# Designing a minibinder for a bacterial cytochrome c-552/4 domain

A tyrosine stands on a helical stretch of the target, a bacterial cytochrome c-552/4 domain-containing protein, with an asparagine and a glutamate close by. Facing it is a 63-residue helical minibinder. Every structure and binding verdict here comes from computation, not from experiment.

Target sequence: MKAKVFILSAGFAVMLSSLSFADQHPLPPDTIRSLPPQQQQCRVCHQQVTPKVYKEWAHSKHAIANVRCFQCHGTFEDFHRTPPLTKCMACHYNEVETMQKNKPGSVCWDCHKEHIFEFHGHGVKKIKTAKDFGVK

Starting binder: QENYELRKEYDKLFEELVSLFKKMDPKERRKYRDLYIERSREVAGTEKDVELLKELIEAIKSQ

Structure prediction before any mutation:
């Protein structure tokens, strides 16, 4: 009697993995590190290349509190064009927690236009909606 | 002032603080948040932010 050898062909499901850890900063880290030290600060370059973004940040309560670009966007090696919410959570843990409970998957800038992030003006009690910020 | 190694250390300490906040109630989180914000207004530079985060983390762990 011939021994039958069964070759089990396991169907390999092709797993399409979307790995999105960090974005590439347009200038590579080695290029940035070759600049004079003053020019290695995000705000110095971005005053020139994104002046509207810089101006909005500069007039924000974040700028008053000395919250700088890298504290949201990360380092040049770990750059995020859109910051993860965890970058907000040492200051805004309670607000993020409540927001995620009430509207899962939402982000702050649905209602608080980046980079000014204005909330309530003095004497204003109404929370602005995404429509009030001119969201896309 | 701001260099790559200081920014990396800041990110690590910030994430550690967030992890500690996960275990705290909202009132206690606001206490340490307000302390951080008040002190960071008076100080410029990532070196001072790192020092402040270390102090906050140590204070939380020691209570």
């Amino acid at each position: 009697m011939k021994a039958k050898v069964f070759i089990l062909s396991a169907g390999f499901a092709v797993m399409l993995s979307s790995l999105s850890f960090a974005d590439q900063h347009p200038l590579p880290p080695d290029t940035i590190r070759s600049l004079p030290p003053q020019q290695q600060q995000c705000r110095v370059c971005h005053q020139q290349v994104t002046p509207k973004v810089y101006k909005e940040w500069a007039h924000s309560k974040h700028a008053i509190a000395n919250v700088r670009c890298f504290q949201c966007h990360g380092t040049f090696e770990d750059f995020h064009r859109t910051p993860p919410l965890t970058k907000c959570m040492a200051c805004h843990y309670n607000e993020v927690e409540t927001m995620q409970k009430n509207k899962p998957g939402s982000v702050c800038w649905d209602c608080h236009k980046e980079h000014i992030f204005e909330f309530h003006g003095h004497g204003v009690k109404k929370i602005k909606t995404a429509k009030d910020f001119g969201v896309k | 002032q701001e260099n790559y190694e200081l920014r990396k250390e800041y990110d690590k300490l910030f994430e550690e603080l967030v992890s500690l906040f996960k275990k705290m109630d909202p009132k206690e989180r606001r206490k340490y948040r307000d302390l951080y914000i008040e002190r960071s207004r008076e100080v410029a530079g990532t070196e001072k932010d790192v020092e402040l985060l270390k102090e906050l983390i140590e204070a939380i762990k020691s209570q």

Each mutant is compared with the template, the best design so far. Swaps are always made in the binder, and the residues they touch belong to the target.

## The helices facing F70 and A90

What happens with R7Q and F14Y, when binder R7 rests on target F70 and binder F14 on K87 and A90?

Result: Predicted affinity is higher, and both swaps enter the template. Q7 still meets F70, while Y14 adds hydrogen bonds to the backbone of K87 and A90. Its hydroxyl may help, though neither swap is tested alone.

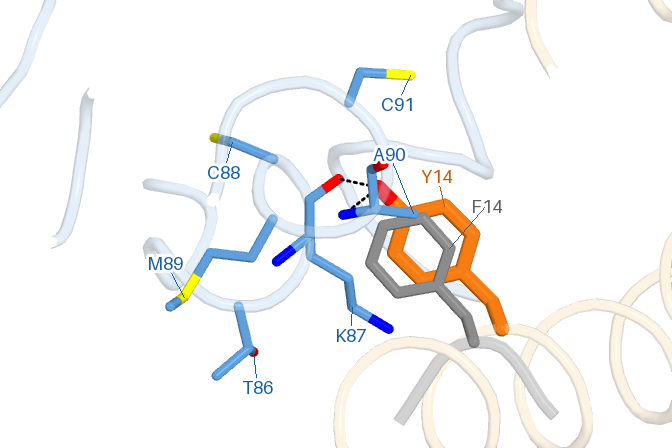
F14Y beside target K87 and A90, with the old side chain gray, the new one orange and target residues blue. In every panel, a dashed line is a polar contact in that particular model; a bond that most other predictions lack is treated as absent in the text.

How do Q7Y and Y14F fare at those same positions?

Result: The ranking hardly moves, so the template stays. Y7 lies against F70, and F14 keeps its packing without the hydrogen bonds. Either those bonds matter little or Y7 compensates.

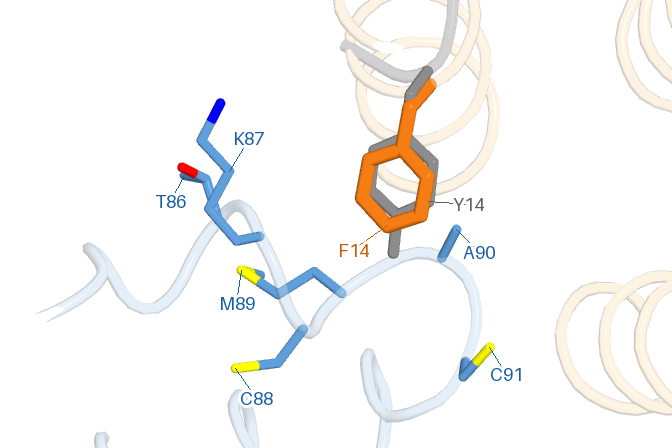
Y14F beside target K87 and A90.

What about E2W and R33L? Binder E2 touches Q41 and forms a salt bridge with R68; binder R33 lies on C91 and hydrogen-bonds to its backbone.

Result: The mutant is far less likely to bind, by the model. W2 touches Q41 and F70, and L33 touches A90, C91 and Y93. Hydrophobic contact seems a poor trade for the lost polar links.

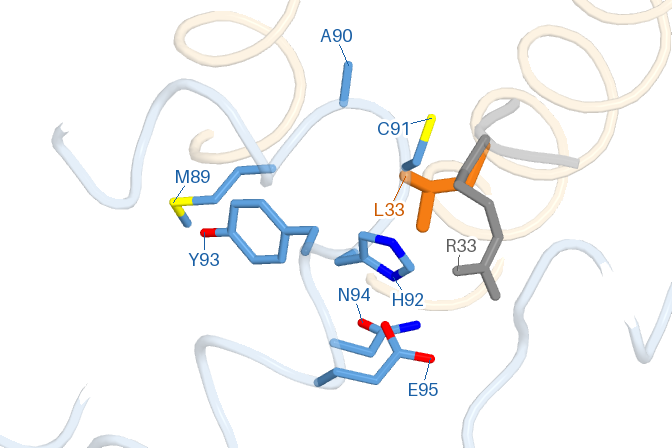
R33L near target A90, C91 and Y93.

## Around Y93 and N94

What follows from R29E and R30K? Binder R29 leans on Y93, hydrogen-bonds to N94 and pairs with E97, while binder R30 only grazes N94.

Result: It ranks much lower. E29 retains only Y93, and K30 finds no lasting partner. Placing a negative charge near target E97 is the likelier cause.

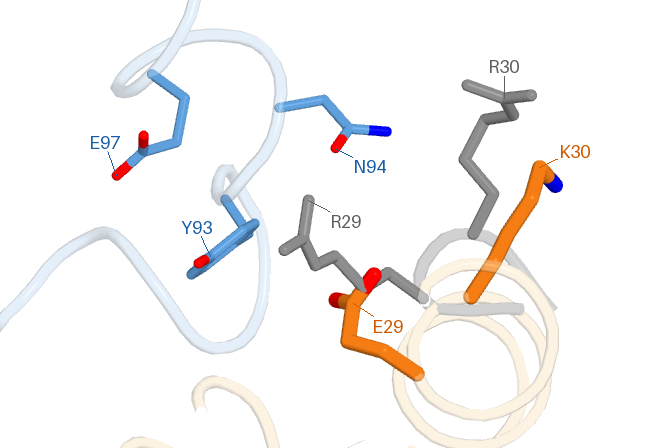
R29E and R30K near target Y93, N94 and E97.

Where do Y14F and F21Y lead, given that binder Y14 bonds to the K87 and A90 backbone and F21 rests on A90 and Y93?

Result: Predicted affinity is lower. F14 gives up its hydrogen bonds, while Y21 gains one to the A90 backbone. Since Y14F was tolerated earlier, the extra hydroxyl at 21 is suspect, though unproven.

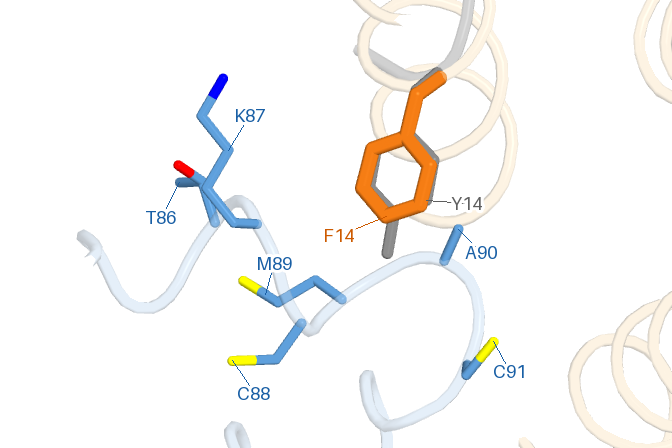
Y14F next to target K87 and A90.

How does P26A with R29K compare? The backbone of binder P26 bonds to N94, beside R29's links to Y93, N94 and E97.

Result: This is expected to be a much weaker binder. A26 loses steady contact, and K29 touches only Y93. Lysine keeps the charge but may lack arginine's reach and hydrogen-bonding geometry; losing the rigid proline could also contribute.

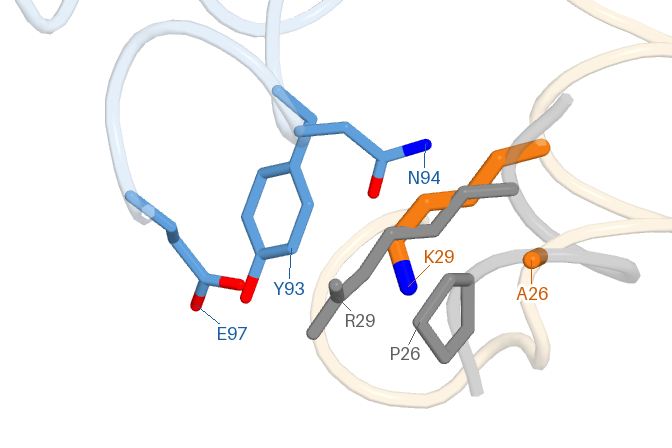
R29K and P26A near target Y93, N94 and E97.

What of Y10L and R29Y, where binder Y10 covers F70 and bonds to Q71, and R29 spans Y93, N94 and E97?

Result: The mutant ranks far lower. L10 keeps only F70. Y29 rests on Y93 and bonds to the C91 and Y93 backbone, which apparently cannot replace arginine's pairing with E97.

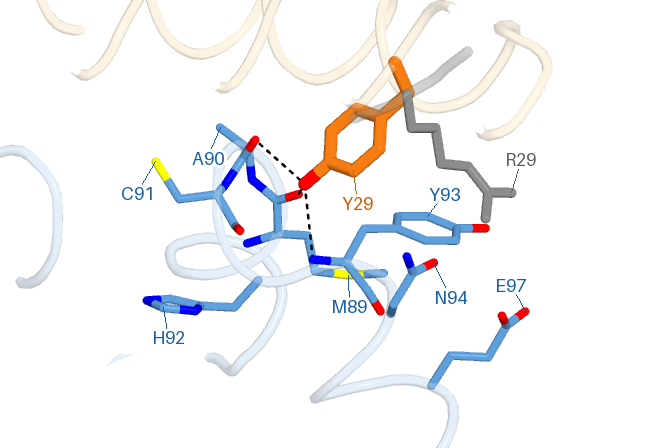
R29Y among target C91, Y93, N94 and E97.

## The rim and the neighbors of C91

What do K8L and R30A change, when binder K8 only brushes T75 and E77, and R30 brushes N94?

Result: Predicted affinity is about the same, and neither swap is kept. L8 settles on T75, and A30 has no stable contact. Binder P26 and R29 also lose their bonds to N94, suggesting these are dispensable.

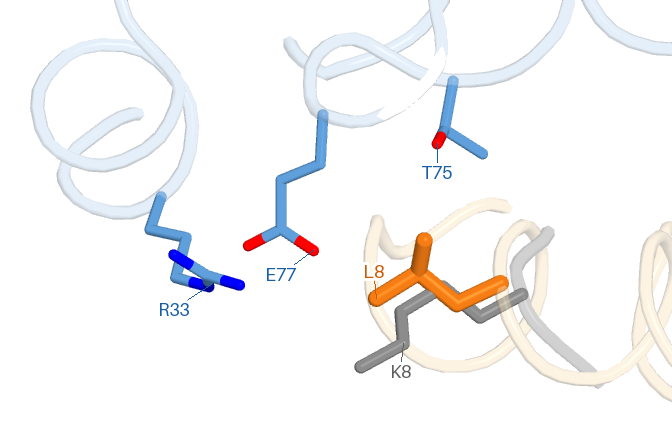
K8L near target R33, T75 and E77.

And K22G with R33K, where binder K22 lies on Y93 and binder R33 holds the C91 backbone?

Result: It ranks level with the template, which stands. G22 scarcely reaches Y93, and K33 touches C91 without the hydrogen bond. A long, positive side chain may be enough at 33.

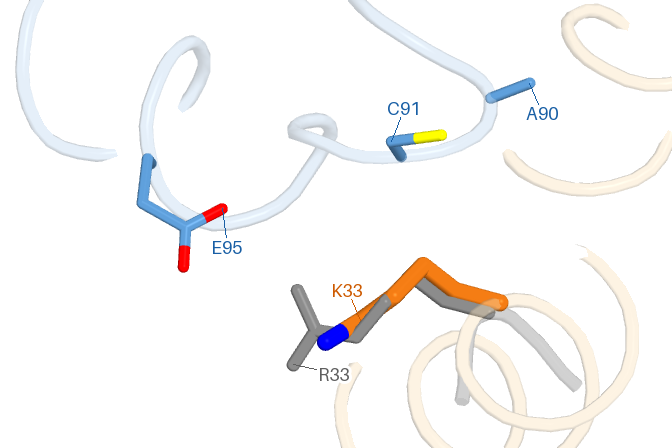
R33K near target A90, C91 and E95.

How do E2K and V18A fare? Binder E2 pairs with R68, and V18 nestles against M89, A90 and Y93.

Result: Binding is far less likely, by the model, which finds no reliable placement for the binder. Lysine could repel target R68, and alanine could leave a gap in the hydrophobic contact.

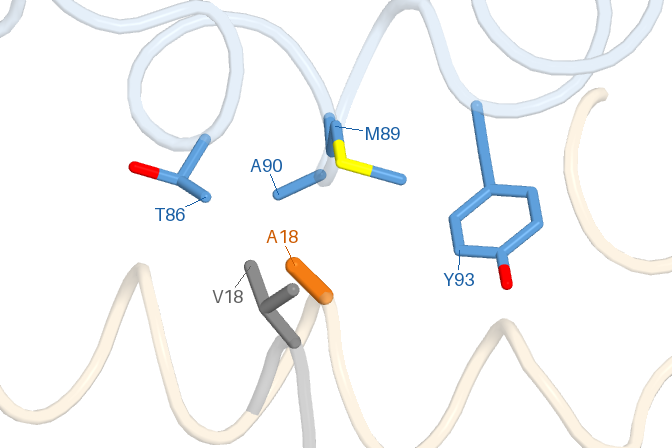
V18A near target M89, A90 and Y93.

What if R29Y accompanies I37W, changing the binder's link to Y93, N94 and E97 and its isoleucine against C91?

Result: Predicted affinity is much lower. Y29 meets Y93 and N94 but not E97, and W37 merely skims A65. Binder V18 and F21 lose Y93, so the bulky rings may disturb the fit.

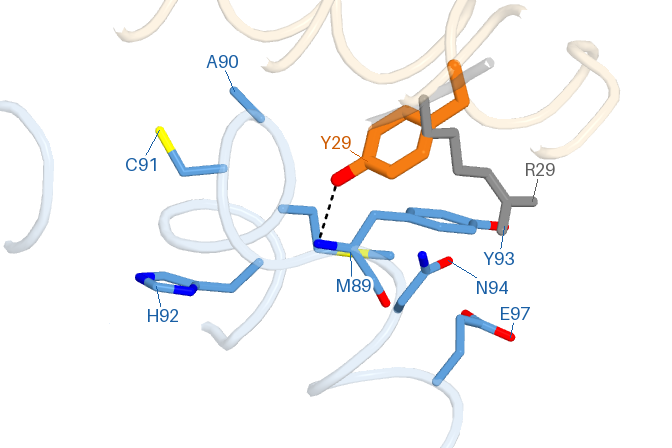
R29Y beside target Y93, N94 and E97.

## The target's loops and the helices beside them

What comes of Y4Q and A44G? Binder Y4 touches target R33, T75 and E77, with hydrogen bonds to Q40 and E77; A44 has no regular partner.

Result: The mutant ranks higher and becomes the template. Q4 still touches target R33 and E77, binder Q7 now bonds to target R33, and G44's backbone bonds to N66. Glycine's flexibility may let the binder's loop settle, though either swap could be responsible.

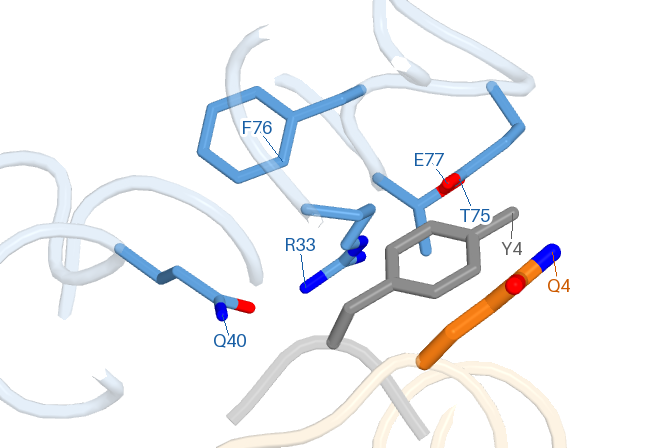
Y4Q near target R33, Q40, T75 and E77.

How about R29I and R41I, with binder R29 engaging Y93, N94 and E97, and R41 resting on A65?

Result: A far weaker binder is expected, and its position on the target is uncertain. Isoleucine cannot form a salt bridge with E97, a plausible reason.

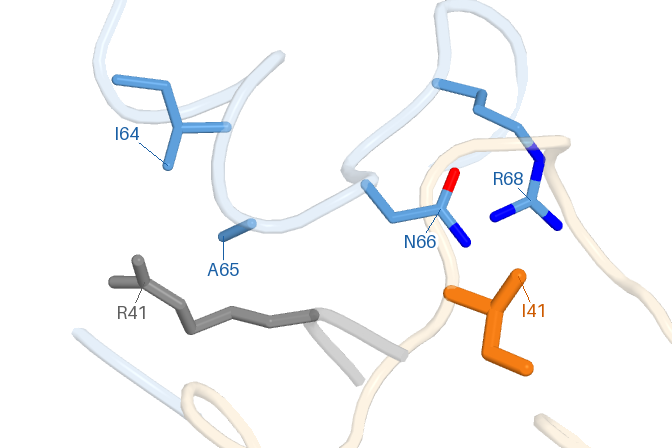
R41I near target A65 and N66, with the mutant laid onto the earlier design's pose.

What happens when E2S and R29M replace the binder's partners for target R68 and E97?

Result: It ranks lower. S2 makes no lasting contact, and M29 keeps only Y93. Methionine may mimic arginine's long stem, but both salt bridges are gone.

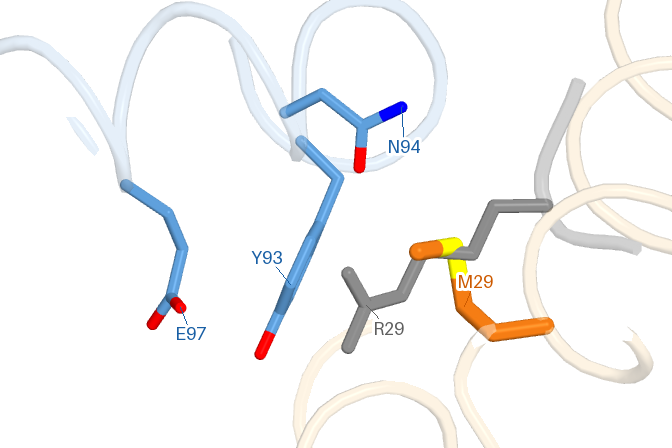
R29M near target Y93, N94 and E97.

What do Y10L and Y14L do, given binder Y10's hold on F70 and Q71 and Y14's on K87 and A90?

Result: Predicted affinity is essentially unchanged, and the template remains. L10 touches F70 and Q71, and L14 touches A90, without hydrogen bonds. Neither position seems to need a ring, which points to R29Y in the earlier Y10L mutant.

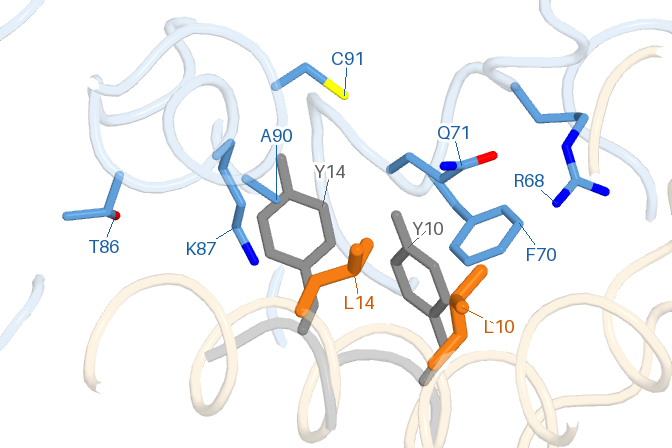
Y14L and Y10L near target F70, Q71, K87 and A90.

How do D11E and Y14Q compare, when binder D11 pairs with K87 and Y14 bonds to the K87 and A90 backbone?

Result: The mutant is more likely to bind, by the model, and both swaps are kept. E11 maintains the K87 salt bridge despite nearing negatively charged D78. Q14 rests on A90 and bonds to the T86 backbone. These flexible side chains may fit more comfortably, but their contributions cannot be separated.

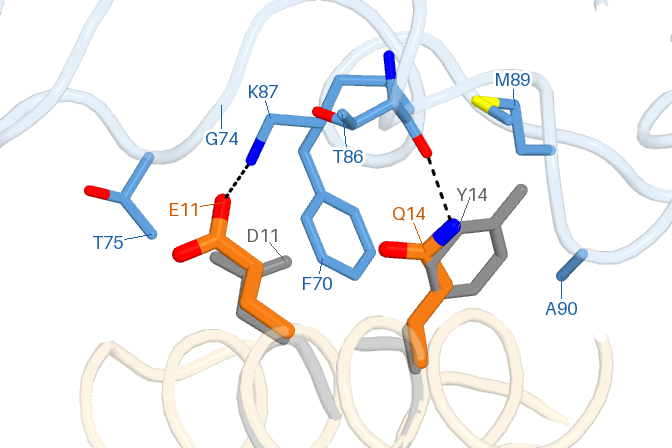
Y14Q and D11E near target T86, K87 and A90.

## What the target wants

The best design carries Y4Q, R7Q, D11E, F14Q and A44G. It ranks far higher than the start, with a confidently predicted interface.

Final binder: QENQELQKEYEKLQEELVSLFKKMDPKERRKYRDLYIERSREVGGTEKDVELLKELIEAIKSQ

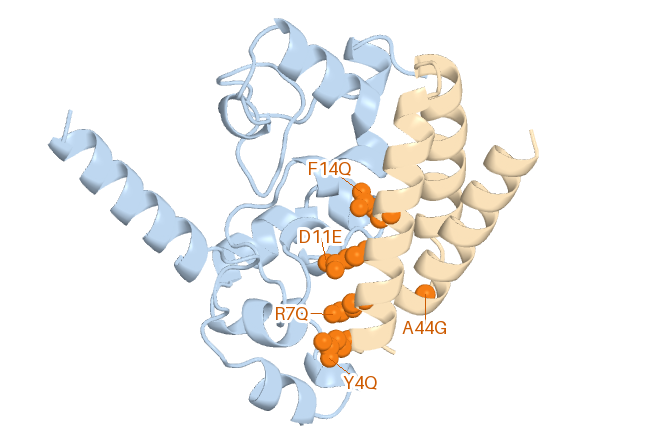
The final complex, with the target pale blue, the binder pale orange and side chains that differ from the start as orange spheres.

The predictions most consistently favor arginine at binder position 29, lying on target Y93 and pairing with E97. Every mutant that replaces it ranks lower, though each carries a second swap. They also favor hydrophobic V18 and F21 against target A90 and Y93, a long, positive residue at binder 33 beside C91, and acids at binder 2 and 11 facing R68 and K87.

Glutamines at binder 4, 7 and 14 and glycine at 44 suit the model, while binder 8, 10, 22 and 30 appear tolerant. The predictions argue against trading salt bridges for hydrophobic contact and, less certainly, against shrinking binder V18 or enlarging F21 or I37.